# Reading a nanobody interface on a DUF4168 protein

The surface this nanobody covers is mostly helical, with many glutamates set among hydrophobic and basic side chains. It belongs to a DUF4168 domain-containing protein from Hymenobacteraceae. All structures and changes in binding described here are computed predictions, not measurements.

Target sequence: MKTILFSTCLFLALAFSASAQEAPKNDAVEKTSVSISRRMVQEMGLNEVDFIQVRNLNQERLQKAAQASRTYDNDPSSLETALREIDEEFETKLFRILSNRQLEAYAEFKLKPEGNFLSLVQQVSPKSKKKR

Starting nanobody: QVQLQESGGGLVQPGGSLRLSCAASGFTLSSFMLSWVRQAPGEGREWVSSITTSSGTTYYADSVKGRFTIARDNVKNTLYLLMDSLKSDDTAVYYCARLPTFGGDASISWGQGTQVTVSS

Folding the sequences together gives this model.
Amino acid sequence: MKTILFSTCLFLALAFSASAQEAPKNDAVEKTSVSISRRMVQEMGLNEVDFIQVRNLNQERLQKAAQASRTYDNDPSSLETALREIDEEFETKLFRILSNRQLEAYAEFKLKPEGNFLSLVQQVSPKSKKKR
Amino acid sequence: QVQLQESGGGLVQPGGSLRLSCAASGFTLSSFMLSWVRQAPGEGREWVSSITTSSGTTYYADSVKGRFTIARDNVKNTLYLLMDSLKSDDTAVYYCARLPTFGGDASISWGQGTQVTVSS
Repeated sequence: MKTILFSTCLFLALAFSASAQEAPKNDAVEKTSVSISRRMVQEMGLNEVDFIQVRNLNQERLQKAAQASRTYDNDPSSLETALREIDEEFETKLFRILSNRQLEAYAEFKLKPEGNFLSLVQQVSPKSKKKR
Repeated sequence: QVQLQESGGGLVQPGGSLRLSCAASGFTLSSFMLSWVRQAPGEGREWVSSITTSSGTTYYADSVKGRFTIARDNVKNTLYLLMDSLKSDDTAVYYCARLPTFGGDASISWGQGTQVTVSS
């Protein structure tokens, strides 16, 4: 009856500690990307193909923003610079997808709190800053 | 009061070069991401190039990469597009655009365009 002892308690502990790799930020990025992209469909009248492209672009910028937040945790000036570059890269790619009318709708949406990139960044990195 | 004025377009032979200018007034050019966009006859608008506010990082469409250079002169408050090795496919009206700021200034501002014609 050795199967009980060797079992897996040790391996489960290892797997347990390995799962602490904290892939949760991928989950937050994915959820936030879907959410903001659905709002952009409503605000700009995106079709299904455009929605898929926009969701991928949002996932990319939010993934980069989460990484920048970790990298520049105690350096607000460098973080702001990184986030600005990330959002400008995103907007360059978005500019290639959207019609002129949709781009104007995007610009208007950006003025709203829920469309503001800095607000979105907080949704993907809240725990990294919880203390100060 | 925000204005963008393009100039420098014209008729040029294939393989030739042109420099487009976009003079900005009513805002500081370096505070905004800026783009060049073109529209060929019978086509939708096509993005050409962009330059960022921070490091001045430049981006190019694959169709122009290696031939076009976007540049910014903050003293003259002017954006440039240096076009080399021009092809007939580059024939279009070229527009400069000021994109919304990172901090939420809303509007995209467009110039009125300058015609580039590449013809033998």

Numbering runs sequentially along each chain, not by an antibody scheme. Target residues are marked "target"; all others are the binder's. Each step alters the current lead, the best design so far.

## CDR2 and CDR3

Step 1. S50 in CDR2 has no steady partner, and G104 in CDR3 only grazes target L111. What follows from S50D with G104D?

Result: Predicted affinity falls, and the variant cannot be placed reliably. Added negative charge may suit this acidic surface poorly.

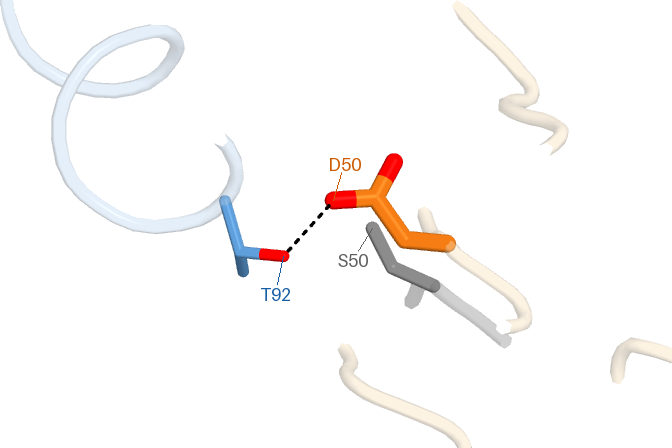
S50D near target T92, with the old side chain gray, the new one orange and the target blue. Throughout, dashed lines are the polar contacts of just the one model drawn; only those that persist from model to model count as bonds in the text.

Step 2. T53 hydrogen-bonds to target E88, Y59 rests on target T92, and S54 and S55 make no lasting contact. How do T53S, S54V, S55T and Y59W fare?

Result: Predicted affinity decreases. Without a dependable model of the complex, contacts cannot explain why.

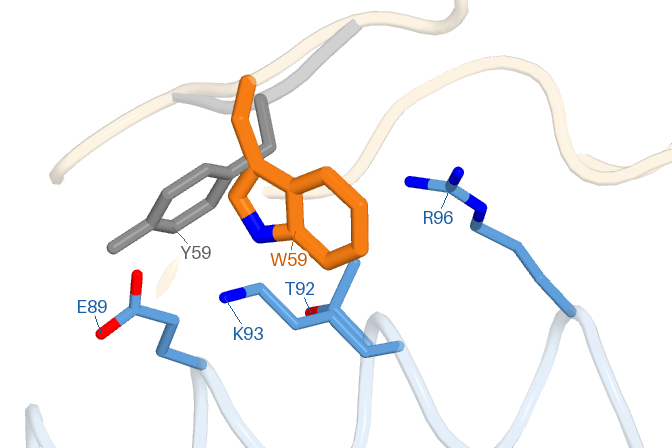
Y59W, overlaid on the earlier pose, near target E89, T92, K93 and R96.

Step 3. T53I and S55K revisit CDR2, while P100T and A106Y replace residues that lie against target A107 and brush target L111, respectively. What happens?

Result: Predicted affinity falls, and the binding position is uncertain. Isoleucine lacks the hydroxyl that bonds to target E88, one possible cost among these swaps.

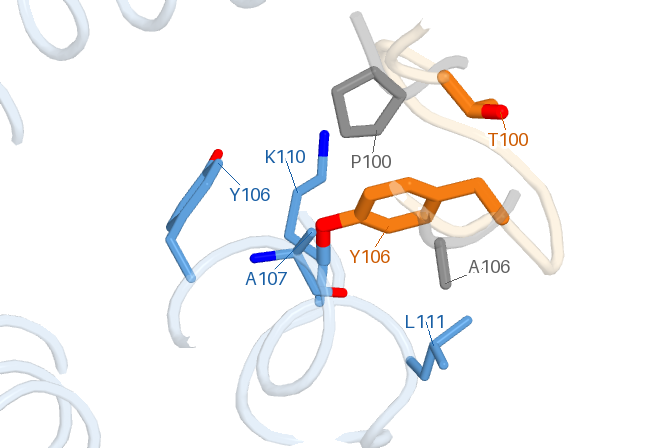
A106Y and P100T near target Y106, A107, K110 and L111.

Step 4. F102 nestles among target E80, L83, R84, D87, F117 and L118. What does F102E do alongside S50H, Y59S and A106W?

Result: Predicted affinity decreases, so the starting design remains the current lead. No trustworthy structure emerges, but glutamate is plausibly a poor fit for a partly oily, partly acidic pocket.

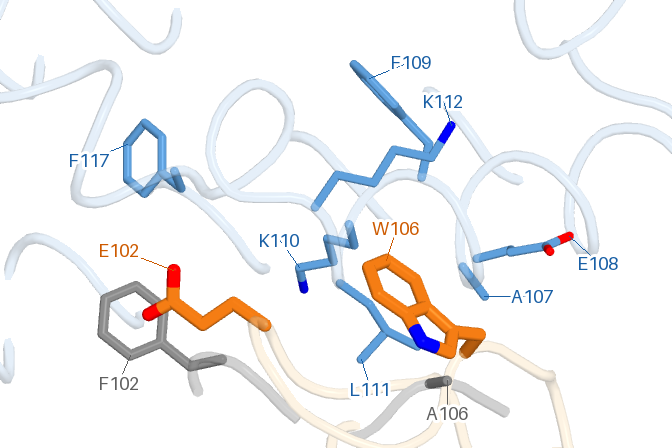
F102E and A106W, overlaid on the earlier pose, near target A107 through K112 and F117.

## The central patch and its borders

Step 5. M33 in CDR1 touches target E88 and L99 touches target F95, while S55 and S107 lack steady partners. What comes of M33L, S55Y, L99F and S107R?

Result: Predicted affinity rises sharply, and this becomes the current lead. F99 reaches target E91, F95, L103 and Y106, and Y55 lies on target T81 and E85. T52 and T57 gain hydrogen bonds to target E85. L33 stays against target E88, while R107 skims target E104 and E108. The aromatic rings probably fill unused space, though no swap is tested alone.

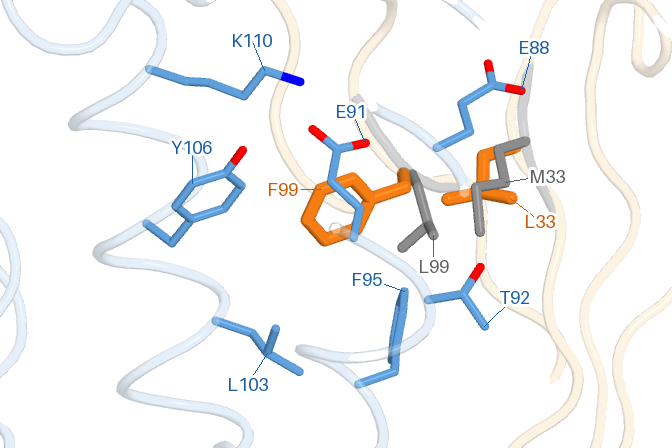
L99F and M33L, with the old binder overlaid on the new pose, near target E88, E91, F95, L103 and Y106.

Step 6. P100 sits against target A107, and I108 against target L103 and E104. What is the effect of P100E with I108N?

Result: Predicted affinity falls steeply, leaving no reliable placement. Both swaps put polar groups where nonpolar side chains meet the target, which probably disrupts packing.

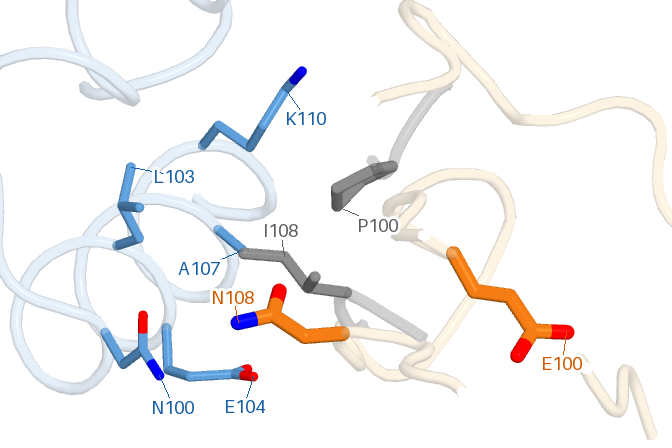
I108N and P100E, overlaid on the earlier pose, near target N100, L103, E104, A107 and K110.

Step 7. Neither F32 nor D105 touches the target consistently. Do F32Y and D105P make a difference?

Result: Predicted affinity is essentially unchanged, and neither swap is kept. Y32 just reaches target E88, and P105 target L111. New backbone hydrogen bonds, from S54 to target E85 and P100 to target K110, may offset the loss of T57's bond to target E85.

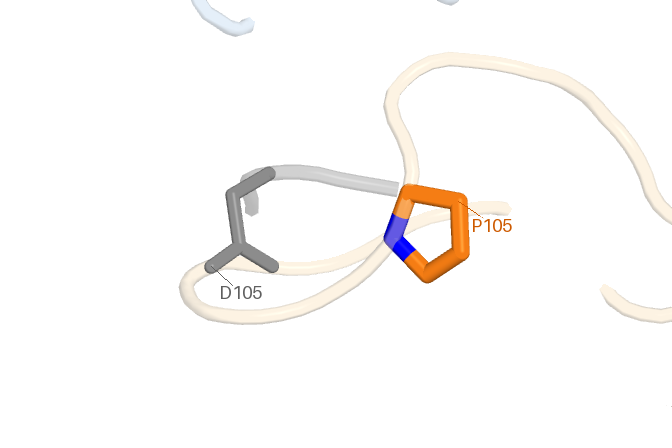
D105P, with the old binder overlaid on the new pose and no target residue close enough to draw.

Step 8. Y59 leans on target E89 and T92, while T101 grazes target K110. How does the design respond to Y59H and T101E?

Result: Predicted affinity decreases. Both positions keep their partners, so the contacts leave the loss unexplained.

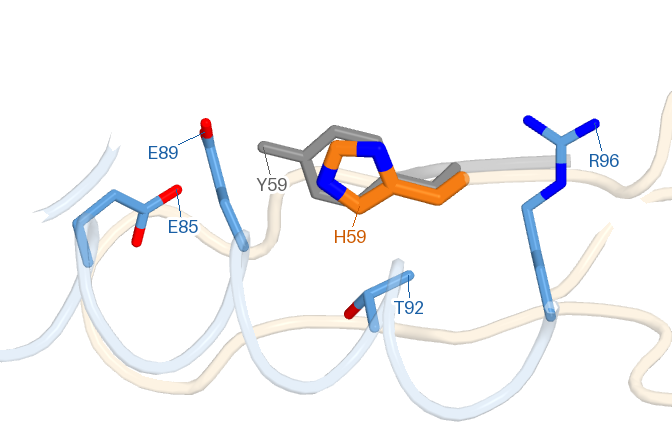
Y59H near target E85, E89, T92 and R96.

## Along the acidic helix

Step 9. T53 touches target R84 and hydrogen-bonds to target E88 through both backbone and side chain. What does T53S do alone?

Result: Predicted affinity increases, and S53 joins the current lead. Serine keeps the bonds to target E88 and gives up the contact with target R84. The hydroxyl seems to be what matters, and shedding the methyl may ease the fit. This swap was also in step 2, a reminder that a group's outcome does not judge each member.

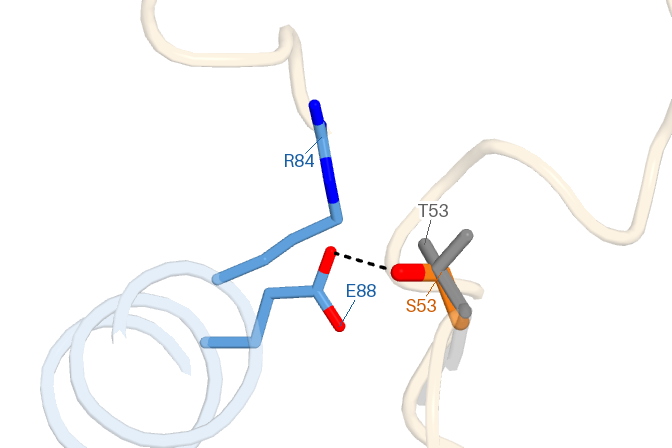
T53S beside target R84 and E88.

Step 10. T52 hydrogen-bonds to target E85 and touches target E88. Y55 covers target T81 and E85, with a backbone bond to the latter. What about T52N with Y55L?

Result: A large decrease in predicted affinity follows. N52 retains only target E88, and L55 only packing against target E85. The hydrogen bonds to that glutamate vanish, including T57's, and A106 leaves target L111. Breaking the bond network is the likely cost.

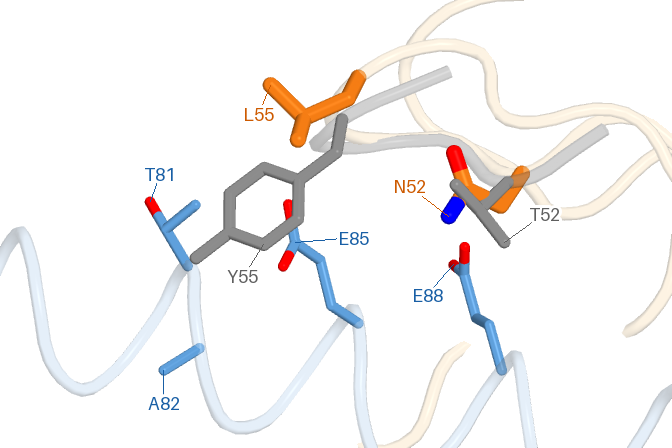
T52N and Y55L near target T81, A82, E85 and E88.

Step 11. S31 brushes target R84, S54 skims the same helix, Y55 holds target T81 and E85, and R107 now has no steady partner. Where do S31D, S54I, Y55S and R107K take the design?

Result: Predicted affinity falls. D31 gains a backbone bond to target R84, I54 meets target T81, R84 and E85, and K107 meets target L111. However, S55 loses contact, and T52 and T57 lose their bonds to target E85. The gains apparently cannot replace the tyrosine and that network.

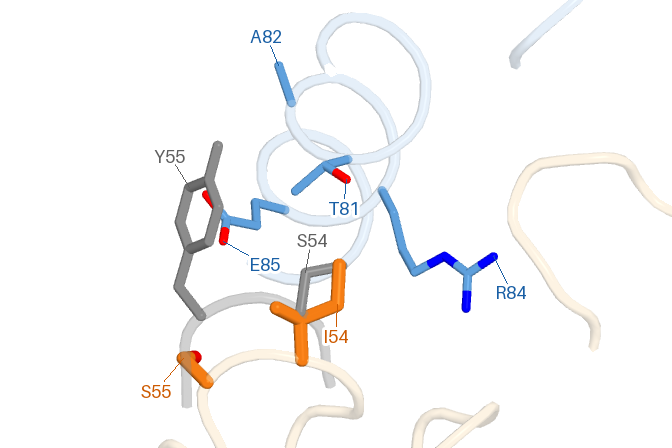
S54I and Y55S near target T81, A82, R84 and E85.

Step 12. L33 fits against target E88 and E91. How does L33H compare?

Result: Predicted affinity decreases, even though histidine keeps those contacts and adds hydrogen bonds to target E91 and T92. Stripping water from a polar ring may cost more than the bonds repay.

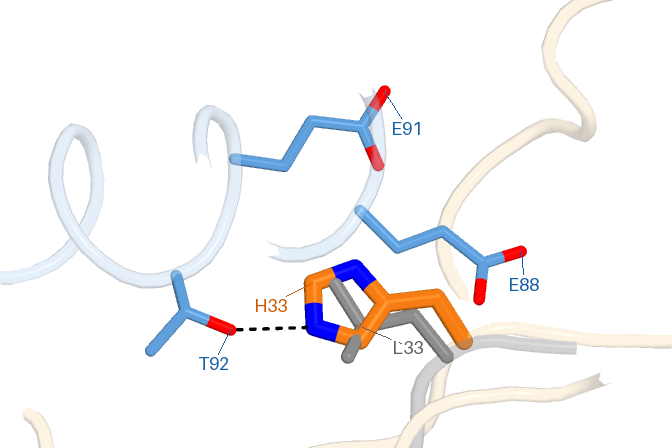
L33H among target E88, E91 and T92.

Step 13. T57 hydrogen-bonds to target E85. What does T57E bring?

Result: Predicted affinity falls. E57 hardly meets target E85, and T52 stops packing against it, although S54 gains contact there. A lost hydrogen bond and repulsion between glutamates are the likely causes.

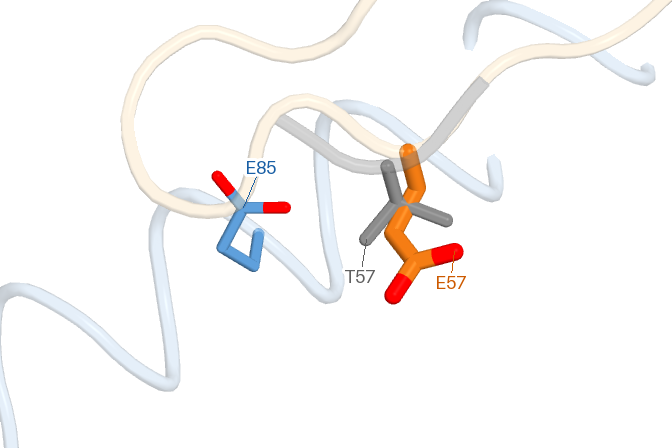
T57E beside target E85.

## Around the CDR3 tip

Step 14. G103 and D105 have no lasting contact with the target. What happens with G103R and D105P?

Result: Predicted affinity rises, and both swaps enter the current lead. R103 forms a salt bridge with target E80, despite the nearby positive charge of target R84, while P105 grazes target L111. The bridge is the likelier cause, since the pair containing D105P in step 7 is neutral, but G103R is never tested alone.

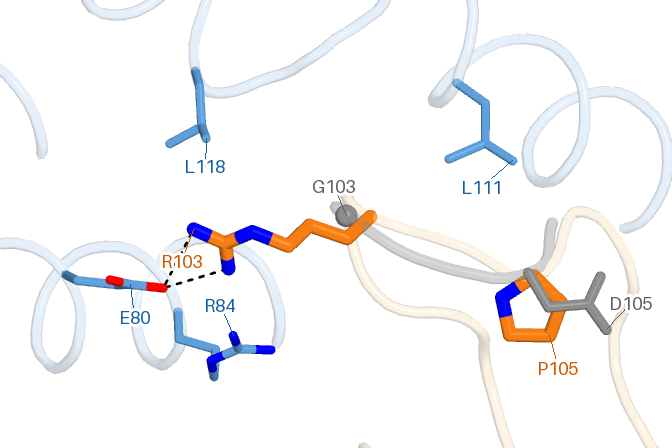
G103R and D105P near target E80, R84, L111 and L118.

Step 15. L33 contacts target E88 and E91, and Y59 target E89 and T92. F102 fills its pocket with a backbone bond to target N116, and R107 brushes target E104. How do L33R, Y59W, F102W and R107Q fare?

Result: Predicted affinity decreases greatly. R33 gains a salt bridge to target E91, W59 reaches target K93, and W102 adds target E80 and L83 but loses the backbone bond. Q107 has no steady partner. Meanwhile, F99 loses target E91 and Y106, and R45 loses target N100. The bulkier side chains may push established contacts apart.

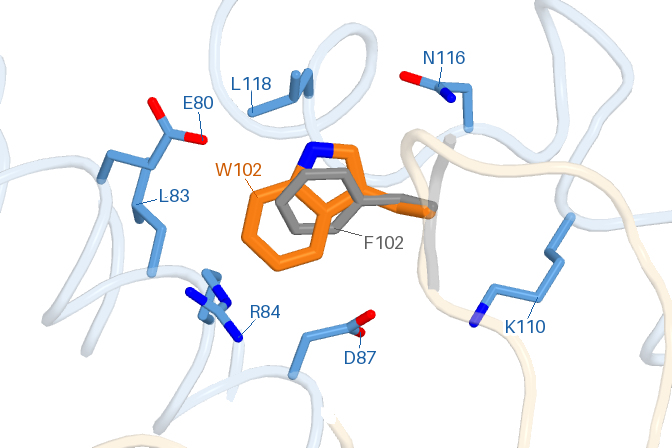
F102W among target E80, L83, R84, D87, N116 and L118.

## The whole interface

The best design carries M33L, S55Y, L99F and S107R from step 5, T53S from step 9, and G103R and D105P from step 14. Its predicted affinity is far above the start's, and its interface is modelled with confidence.

Final nanobody: QVQLQESGGGLVQPGGSLRLSCAASGFTLSSFLLSWVRQAPGEGREWVSSITSSYGTTYYADSVKGRFTIARDNVKNTLYLLMDSLKSDDTAVYYCARFPTFRGPARISWGQGTQVTVSS

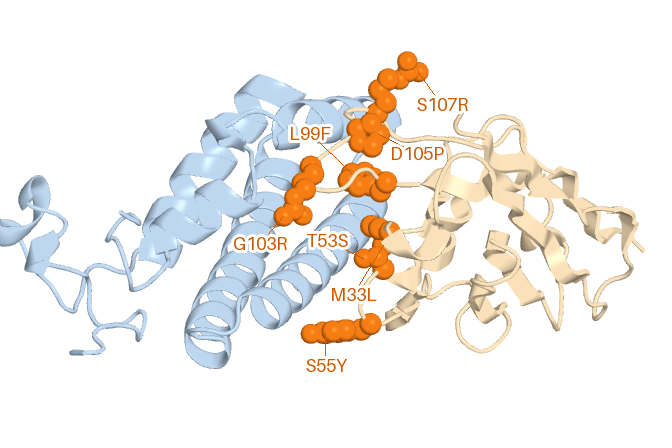
The final complex, with the target pale blue, the binder pale orange and side chains that differ from the start as orange spheres.

The predictions favor a nonpolar core: leucine at 33 against target E88 and E91, and phenylalanine at 99 joining framework W47 around target F95. They also favor keeping F102 beside target F117 and L118, P100 on target A107 and I108 on target L103, though these positions were only varied in groups.

Along the acidic helix, they favor small hydroxyl side chains, with T52 and T57 bonding to target E85 and S53 to target E88. Tyrosines at 55 and 59 cover the neighboring surface, and arginine at 103 pairs with target E80.

They disfavor new acidic residues at the interface, polar replacements in the core, several bulky replacements at once, and swaps that dismantle the bonds around target E85, even when new contacts appear elsewhere.